# Nanobody design against a DUF4376 domain-containing protein

Target, a DUF4376 domain-containing protein: MIQHREDSIRGMRLERLGIQPPADWNDVEQVRAVKKQEIGAECSAAIYAGVDVGGSHYSLTEHDQTELMAQAQTVKEGAAAVPYHADGELCRMYPAEEFTALAQAATAHVFYHRTYCNHVNAWISRADLAELDSIKYGAELPADLKKSMAAIIAAAGGGDGA

Starting nanobody (numbered sequentially, not by an antibody scheme): QVQLQESGGGLVQAGGSLRLTCALSERARLFAAYGWFRQPPGKEREFVASLSSTGRYTHYTDSVKGRFTISRDNAENTLYLQMNSLKTEDTAVYYCAAGYNRYGTTPELYKYWGQGTQVTVSS

Folding the sequences together gives this model.
């Protein structure tokens, strides 16, 4: 009784996200697949929300990521400055050092969320129906997955800001 | 130059409070994350707290939640760690750090470091 009403509410919420609800809410594999889609959408939203660098905010939509990487490449090729802008600010020339710091922060942000989402997907793949209800974007990972993610983040984040 | 300088360490009785200050050079303002780490006697450096450059995101290690507060002034040149209800286990050299990853809690994710300030909590 309560389960069927919850399933209907969950189904409507998923449809608003553009995600087809499971045909059988008691089939753990169907529920896992839908949960992975939901978590993936939330991961994308977190990435697109962007980063705070130097007191300014930078959205990271797909277009933003492409433009940022193109300008980062221009800096790598020797440009002393590149044009860019923070959200709500006029476009200006960013010195190479400043833009490199922004590009590194953006890369770390994207990598963090992709890695977190990857570990949440591993958690989903092993969770039973009851545990699946507790898995939300931002939830603390189980101990073993938390360690795994921390090690990967540490290994990736050791680069220079130059 | 990127420089971080800690101050405010000292000897304090258990249950007391202490405020650490980290002076950030002008170039230290370019990072996405600022953090405090500590190194207890005979142990490896461990994460304490972190703050995003705008202050929107904070993270604390479990043992300090509710007792320590990381903050930054409006000019964003100074990072603080307010330490309340201090315990003898909080005795350590405290380091401030700056880096590019606001989600990371390991020292390897922070590129620049201060020289450290000693905090000693006596019983």

The structures described here, and every conclusion about binding, are computed predictions rather than measurements.

## The CDR1 and CDR2 side

Step 1 swaps the nanobody's arginine 56 to threonine and tyrosine 57 to arginine. The modelled interaction gets weaker, and no reliable pose emerges. In the parent, Arg56 forms a salt bridge with the target's Asp52 and a hydrogen bond to its His57, while Tyr57 only grazes Asp52. Threonine is short and uncharged, and moving the arginine one place along probably does not replace that bridge.

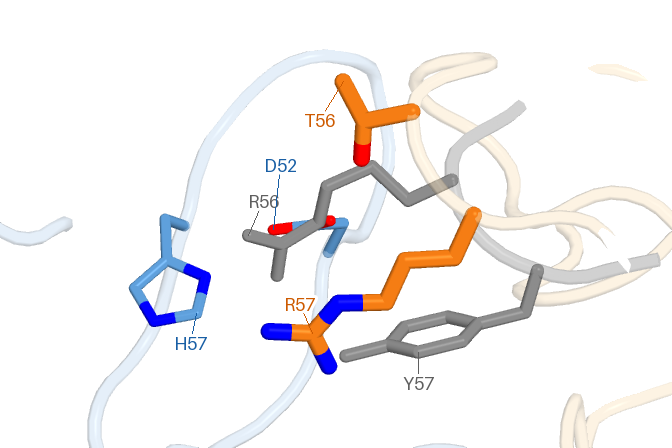
Arginine 56 to threonine and tyrosine 57 to arginine near target Asp52 and His57, with old side chains gray, new ones orange and target residues blue. The close-ups each come from a single predicted structure, whose polar contacts are dashed; the text counts only contacts that most of the models share.

Step 2 changes leucine 30 to valine and phenylalanine 31 to tryptophan, which weakens the modelled interaction and leaves the pose uncertain. Leu30 lies lightly against the target's Val53, Glu98 and Ala101, and Phe31 against its Gly54. Such faint contacts explain little, though tryptophan may be too bulky beside the glycine loop.

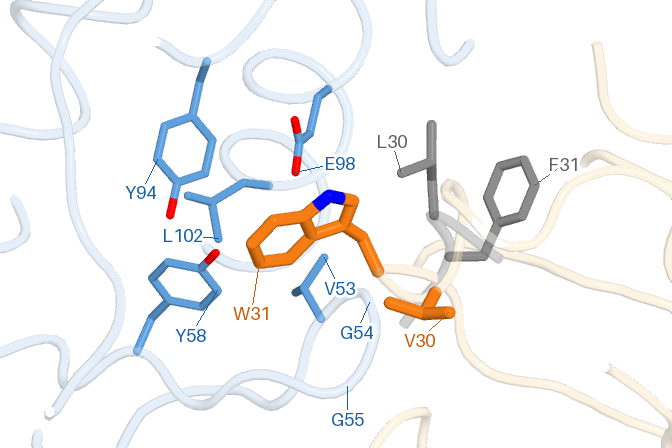
Leucine 30 to valine and phenylalanine 31 to tryptophan, laid onto the parent's pose near target Val53, Gly54 and Glu98.

## Between the Asp52 strand and the central helix

Step 3 combines serine 52 to histidine, tyrosine 100 to valine and arginine 102 to threonine. The modelled interaction is weaker, with no dependable placement. The parent's Tyr100 rests on the target's Ala101 and Gln104 and hydrogen-bonds to the latter, whereas Ser52 and Arg102 hardly reach the target. Losing the tyrosine is a plausible cause, but the swaps cannot be separated.

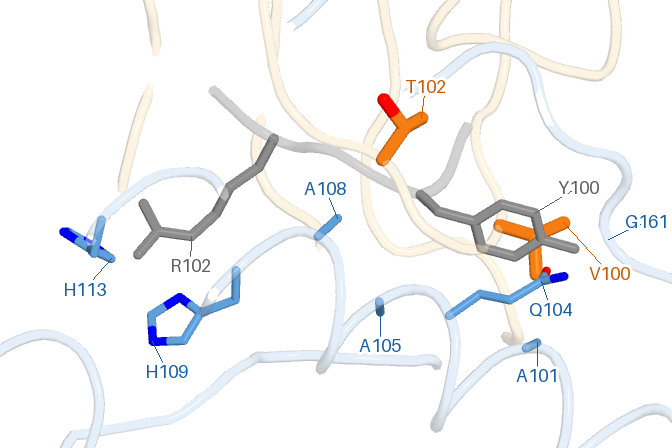
Tyrosine 100 to valine and arginine 102 to threonine, laid onto the parent's pose near target Ala101, Gln104, His109 and His113.

Step 4 takes arginine 29 to serine, serine 52 to histidine and tyrosine 103 to leucine, giving a weaker modelled interaction and no settled pose. Arg29 only brushes the target's Gly54. Tyr103 hydrogen-bonds to the target's His109 and His113, which leucine's side chain cannot do, and lies against Tyr112. Histidine 52, shared with step 3, is also a suspect, as it may crowd the target's strand.

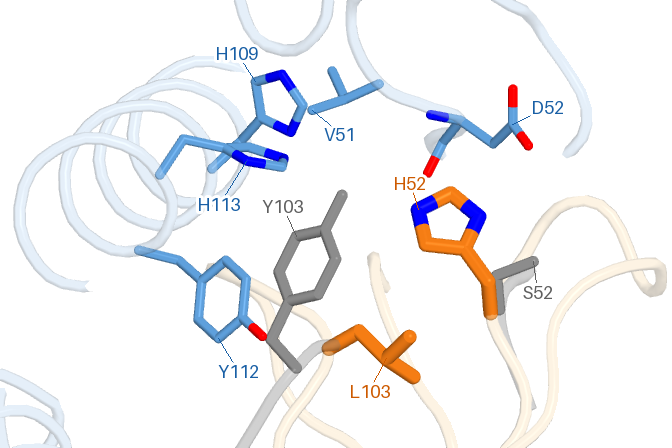
Tyrosine 103 to leucine and serine 52 to histidine, laid onto the parent's pose near target Asp52, His109, Tyr112 and His113.

Step 5 swaps leucine 30 to tyrosine, phenylalanine 31 to leucine and arginine 102 to glutamine. The modelled interaction gets stronger, and this design becomes the parent. Where the old residues made only glancing contact, Tyr30 packs against the target's Glu97 and Glu98, Leu31 makes a backbone-to-backbone hydrogen bond with Gly54, and Gln102 hydrogen-bonds to the backbone of Asp52. The nanobody's Ser53 and Thr54 also gain contact with the target's Gly54 and Ser56, respectively. Together the swaps seem to seat the loops closer to this exposed stretch of backbone.

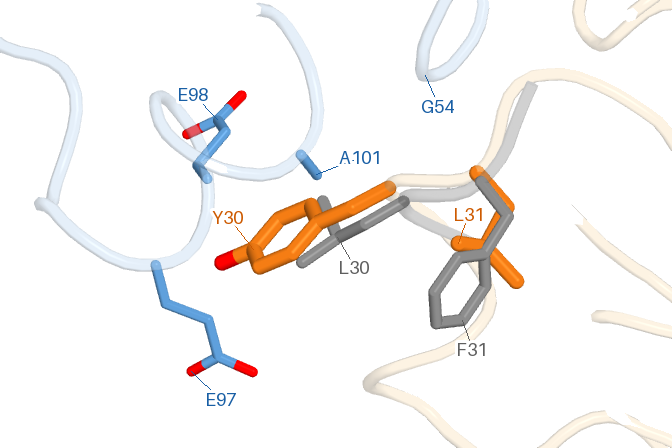
Leucine 30 to tyrosine and phenylalanine 31 to leucine near target Gly54, Glu97, Glu98 and Ala101.

## CDR3 along the helices

In step 6, asparagine 101 to leucine and glutamate 108 to methionine make the modelled interaction weaker. Contact at position 101 moves from the target's Ala108 to its Tyr112. Glu108 lay against the target's Ala154, whereas Met108 meets Ala150 and bonds through its backbone to Gly159. New backbone bonds form with the target's tail at Asp160, but the nanobody's Arg56 loses its salt bridge and its Leu109 leaves the target's Ile153. Contacts with a probably flexible tail may be poor compensation.

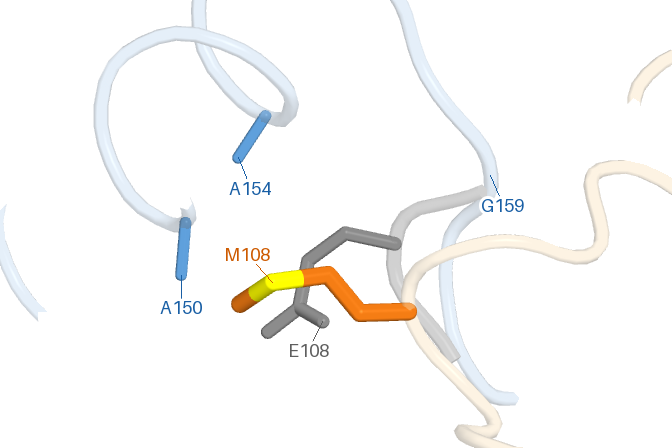
Glutamate 108 to methionine near target Ala150, Ala154 and Gly159.

Step 7 pairs asparagine 101 to leucine with tyrosine 110 to tryptophan. This strengthens the modelled interaction, and both swaps carry forward. Leu101 keeps the asparagine's contact with the target's Ala108 and adds Tyr112, a nonpolar patch that should suit leucine. The gain comes even though the nanobody's Tyr103 loses its hydrogen bond to the target's His113. Neither residue at 110 contacts the target steadily, so any contribution there is unexplained. Comparison with step 6 casts suspicion on methionine 108, without isolating it.

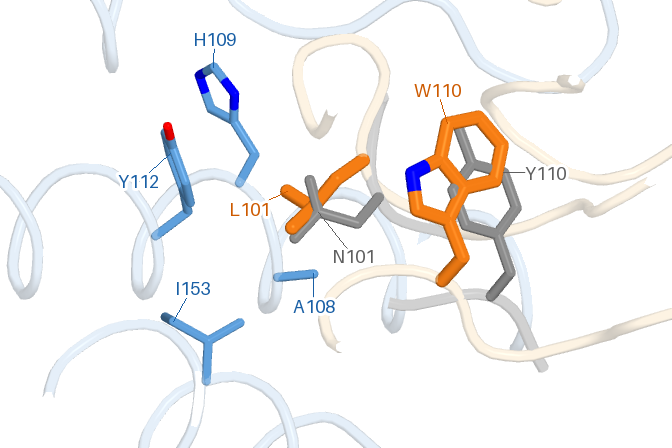
Asparagine 101 to leucine and tyrosine 110 to tryptophan near target Ala108, His109, Tyr112 and Ile153.

Step 8 changes only tyrosine 100 to arginine, and the modelled interaction weakens. The tyrosine covers the target's Ala101, Gln104 and Ala105 and hydrogen-bonds to Gln104. Arginine gives up Ala101 and that bond, reaching instead to the backbone of Gly157. A flat ring probably covers this alanine-rich helix face better than a flexible, charged chain.

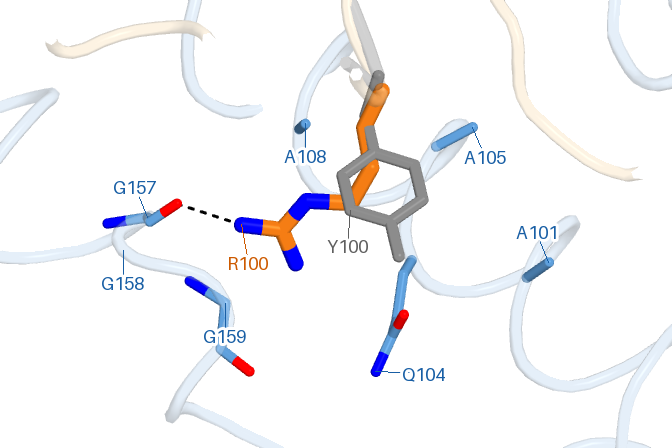
Tyrosine 100 to arginine near target Ala101, Gln104, Ala105 and Gly157.

## The glycine loop

Step 9 brings serine 53 to arginine, glutamine 102 to lysine and threonine 106 to valine. The modelled interaction becomes much weaker, with no trustworthy pose. The parent's Ser53 nestles against the target's Val53 and Gly54 and hydrogen-bonds to the backbone from Asp52 to Gly55. Gln102 now only skims the target's Gly50 and Asp52, as Thr106 does Ala150. Arginine seems too large for the serine's niche, although the other swaps may contribute.

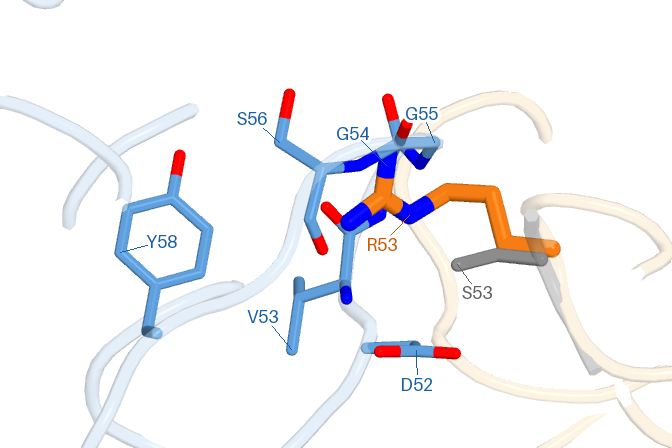
Serine 53 to arginine, laid onto the parent's pose near target Asp52, Val53, Gly54 and Gly55.

Step 10, leucine 31 to tryptophan with serine 53 to arginine, greatly weakens the modelled interaction and gives no clear pose. Both original residues hydrogen-bond to the backbone of the target's Gly54, which requires a close approach that bulky side chains could block. Each swap has now appeared in two weaker predictions, though never alone.

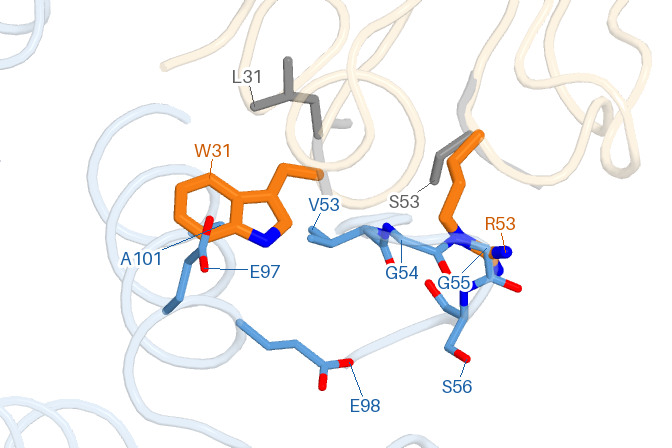
Serine 53 to arginine and leucine 31 to tryptophan, laid onto the parent's pose near target Val53, Gly54, Gly55 and Glu98.

## The helix face and the strand beside it

Step 11 swaps tyrosine 103 to threonine. The modelled interaction is about unchanged, and the parent stays. Tyr103 rests on the target's His109, while threonine only grazes Tyr112. Elsewhere, the nanobody's Ser52 gains contact with the target's Asp52, and Arg56 loses its bond to His57. The ring appears dispensable in this parent, which cautions against blaming step 4 on its loss alone.

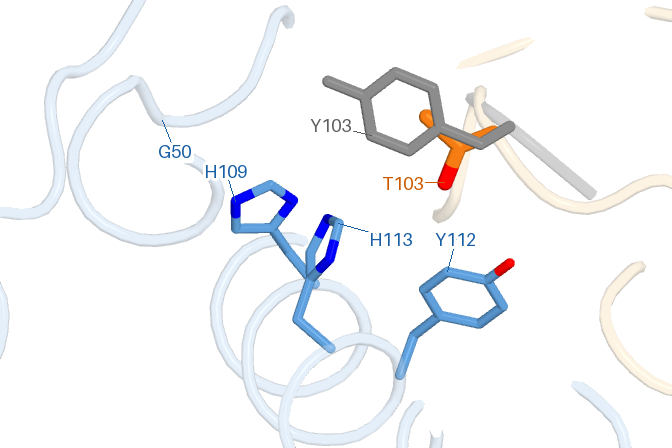
Tyrosine 103 to threonine near target His109, Tyr112 and His113.

With serine 52 to aspartate and leucine 109 to phenylalanine, step 12 yields a far weaker modelled interaction and no reliable pose. The nanobody's Ser52 sits just beside the target's Asp52, so aspartate would bring like charges together. Leu109 packs against the target's Ile153, where a rigid ring may fit poorly. Either could be responsible.

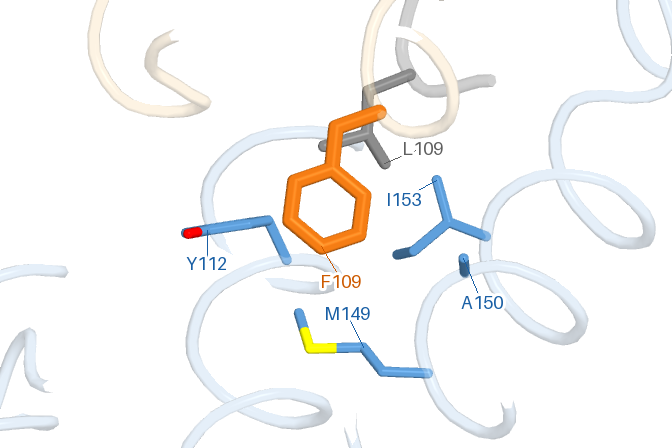
Leucine 109 to phenylalanine near target Tyr112, Met149, Ala150 and Ile153.

Step 13 changes tyrosine 100 to tryptophan. The modelled interaction gets much weaker, and the pose becomes uncertain. Being aromatic is evidently not enough to replace tyrosine against the target's Ala101, Gln104 and Ala105. Tryptophan lacks the hydroxyl and is wider, so it may hold the loop away from the helix.

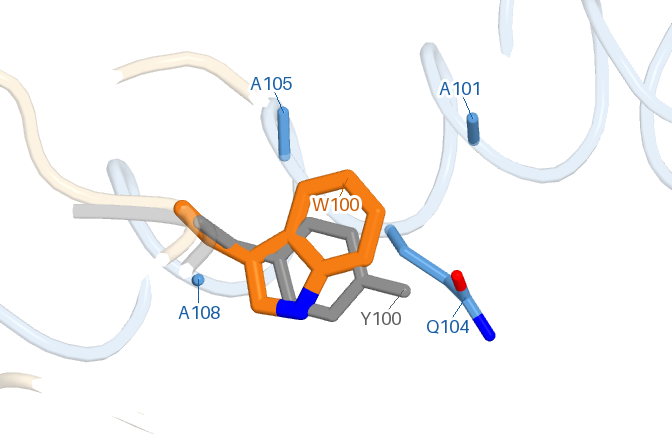
Tyrosine 100 to tryptophan near target Ala101, Gln104, Ala105 and Ala108.

Step 14 returns tyrosine 30 to leucine and changes tyrosine 57 to phenylalanine. The modelled interaction holds roughly level, so neither swap is kept. Leu30 packs against the target's Glu97 and Glu98 as the tyrosine does. Phe57 makes fuller contact with the target's Asp52, while the nanobody's Ser53 stops packing on Val53. Neither hydroxyl seems essential, and tyrosine 30 may not have driven the gain in step 5.

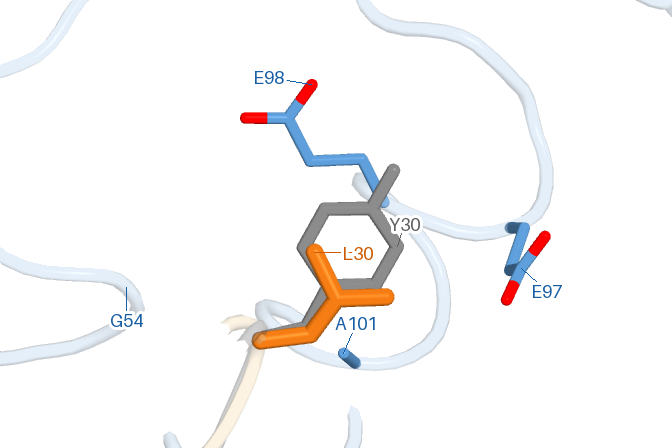
Tyrosine 30 to leucine near target Gly54, Glu97, Glu98 and Ala101.

Step 15 swaps glutamine 102 to tyrosine. The modelled interaction gets much stronger, and this becomes the parent. Glutamine had only skimmed the target's Gly50 and Asp52, whereas tyrosine packs against Asp52 and hydrogen-bonds to its backbone, although the nanobody's Ser53 loses its own bond there. The nanobody's Ala32 now meets the target's Val53, Leu101 reaches His109, and Tyr103 regains its bond to His113. A rigid ring with a polar tip probably fills space beside the strand and steadies CDR3 against the helix.

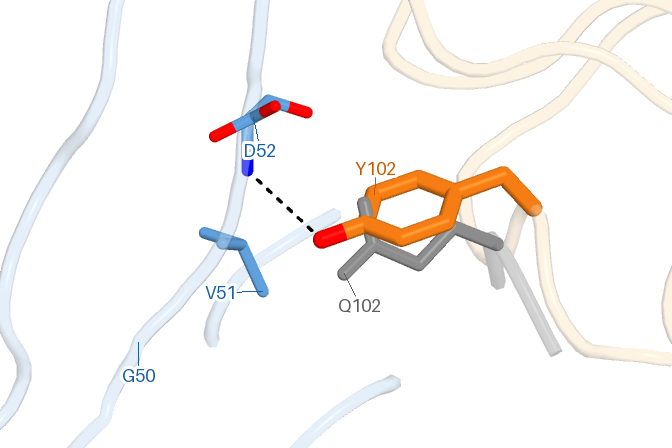
Glutamine 102 to tyrosine near target Gly50, Val51 and Asp52.

Step 16 combines tyrosine 30 to glutamate, tyrosine 100 to phenylalanine and leucine 101 to isoleucine. A much weaker modelled interaction follows, without a dependable pose. Glutamate would face the target's Glu97 and Glu98, inviting repulsion. Isoleucine branches nearer the backbone and may not match leucine's fit on Ala108, His109 and Tyr112. Tyr100 packs on the helix without a hydrogen bond in this parent, so the cost of removing its hydroxyl is unclear.

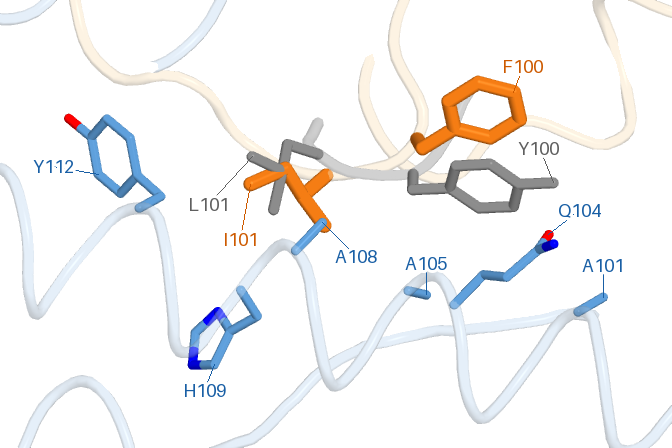
Leucine 101 to isoleucine and tyrosine 100 to phenylalanine near target Gln104, Ala105, Ala108 and Tyr112.

## The whole interface

The best design overall comes from step 15, with a confidently predicted interface and a modelled interaction far stronger than at the start. It carries leucine 30 to tyrosine, phenylalanine 31 to leucine, asparagine 101 to leucine, arginine 102 to tyrosine and tyrosine 110 to tryptophan.

Final nanobody: QVQLQESGGGLVQAGGSLRLTCALSERARYLAAYGWFRQPPGKEREFVASLSSTGRYTHYTDSVKGRFTISRDNAENTLYLQMNSLKTEDTAVYYCAAGYLYYGTTPELWKYWGQGTQVTVSS

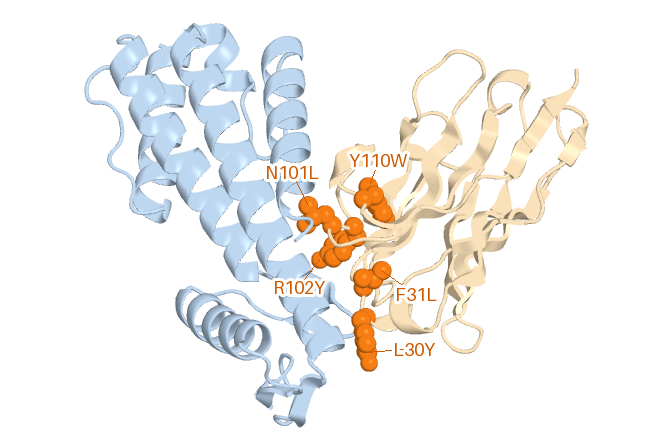
The final complex, with the target pale blue, the nanobody pale orange and side chains that differ from the start as orange spheres.

Along the target's Asp52 to His57, the predictions favor a close fit with hydrogen bonds to exposed backbone. The nanobody supplies this through a small Ser53, the backbone of Leu31 and especially Tyr102, the only swap that strengthens the modelled interaction when made alone. Thr54 and Arg56 give the target's Asp52 a hydrogen-bond donor and a positive partner.

On the helices, the predictions favor the nanobody's Tyr100 over the target's Ala101 to Ala105, Leu101 on Ala108 and Tyr112, and Leu109 on Ile153. Beside the target's Glu97 and Glu98, position 30 accepts tyrosine or leucine, and Arg27 forms a salt bridge with Glu97. Position 103 appears more tolerant, at least before Tyr102 is introduced.

The clearest swaps to avoid are arginine and tryptophan at nanobody position 100. On evidence from combined swaps only, the predictions also disfavor bulky residues at 31, 52 and 53, acidic residues at 30 and 52, removing Arg56, and trading contacts on the target's folded core for contacts on its tail.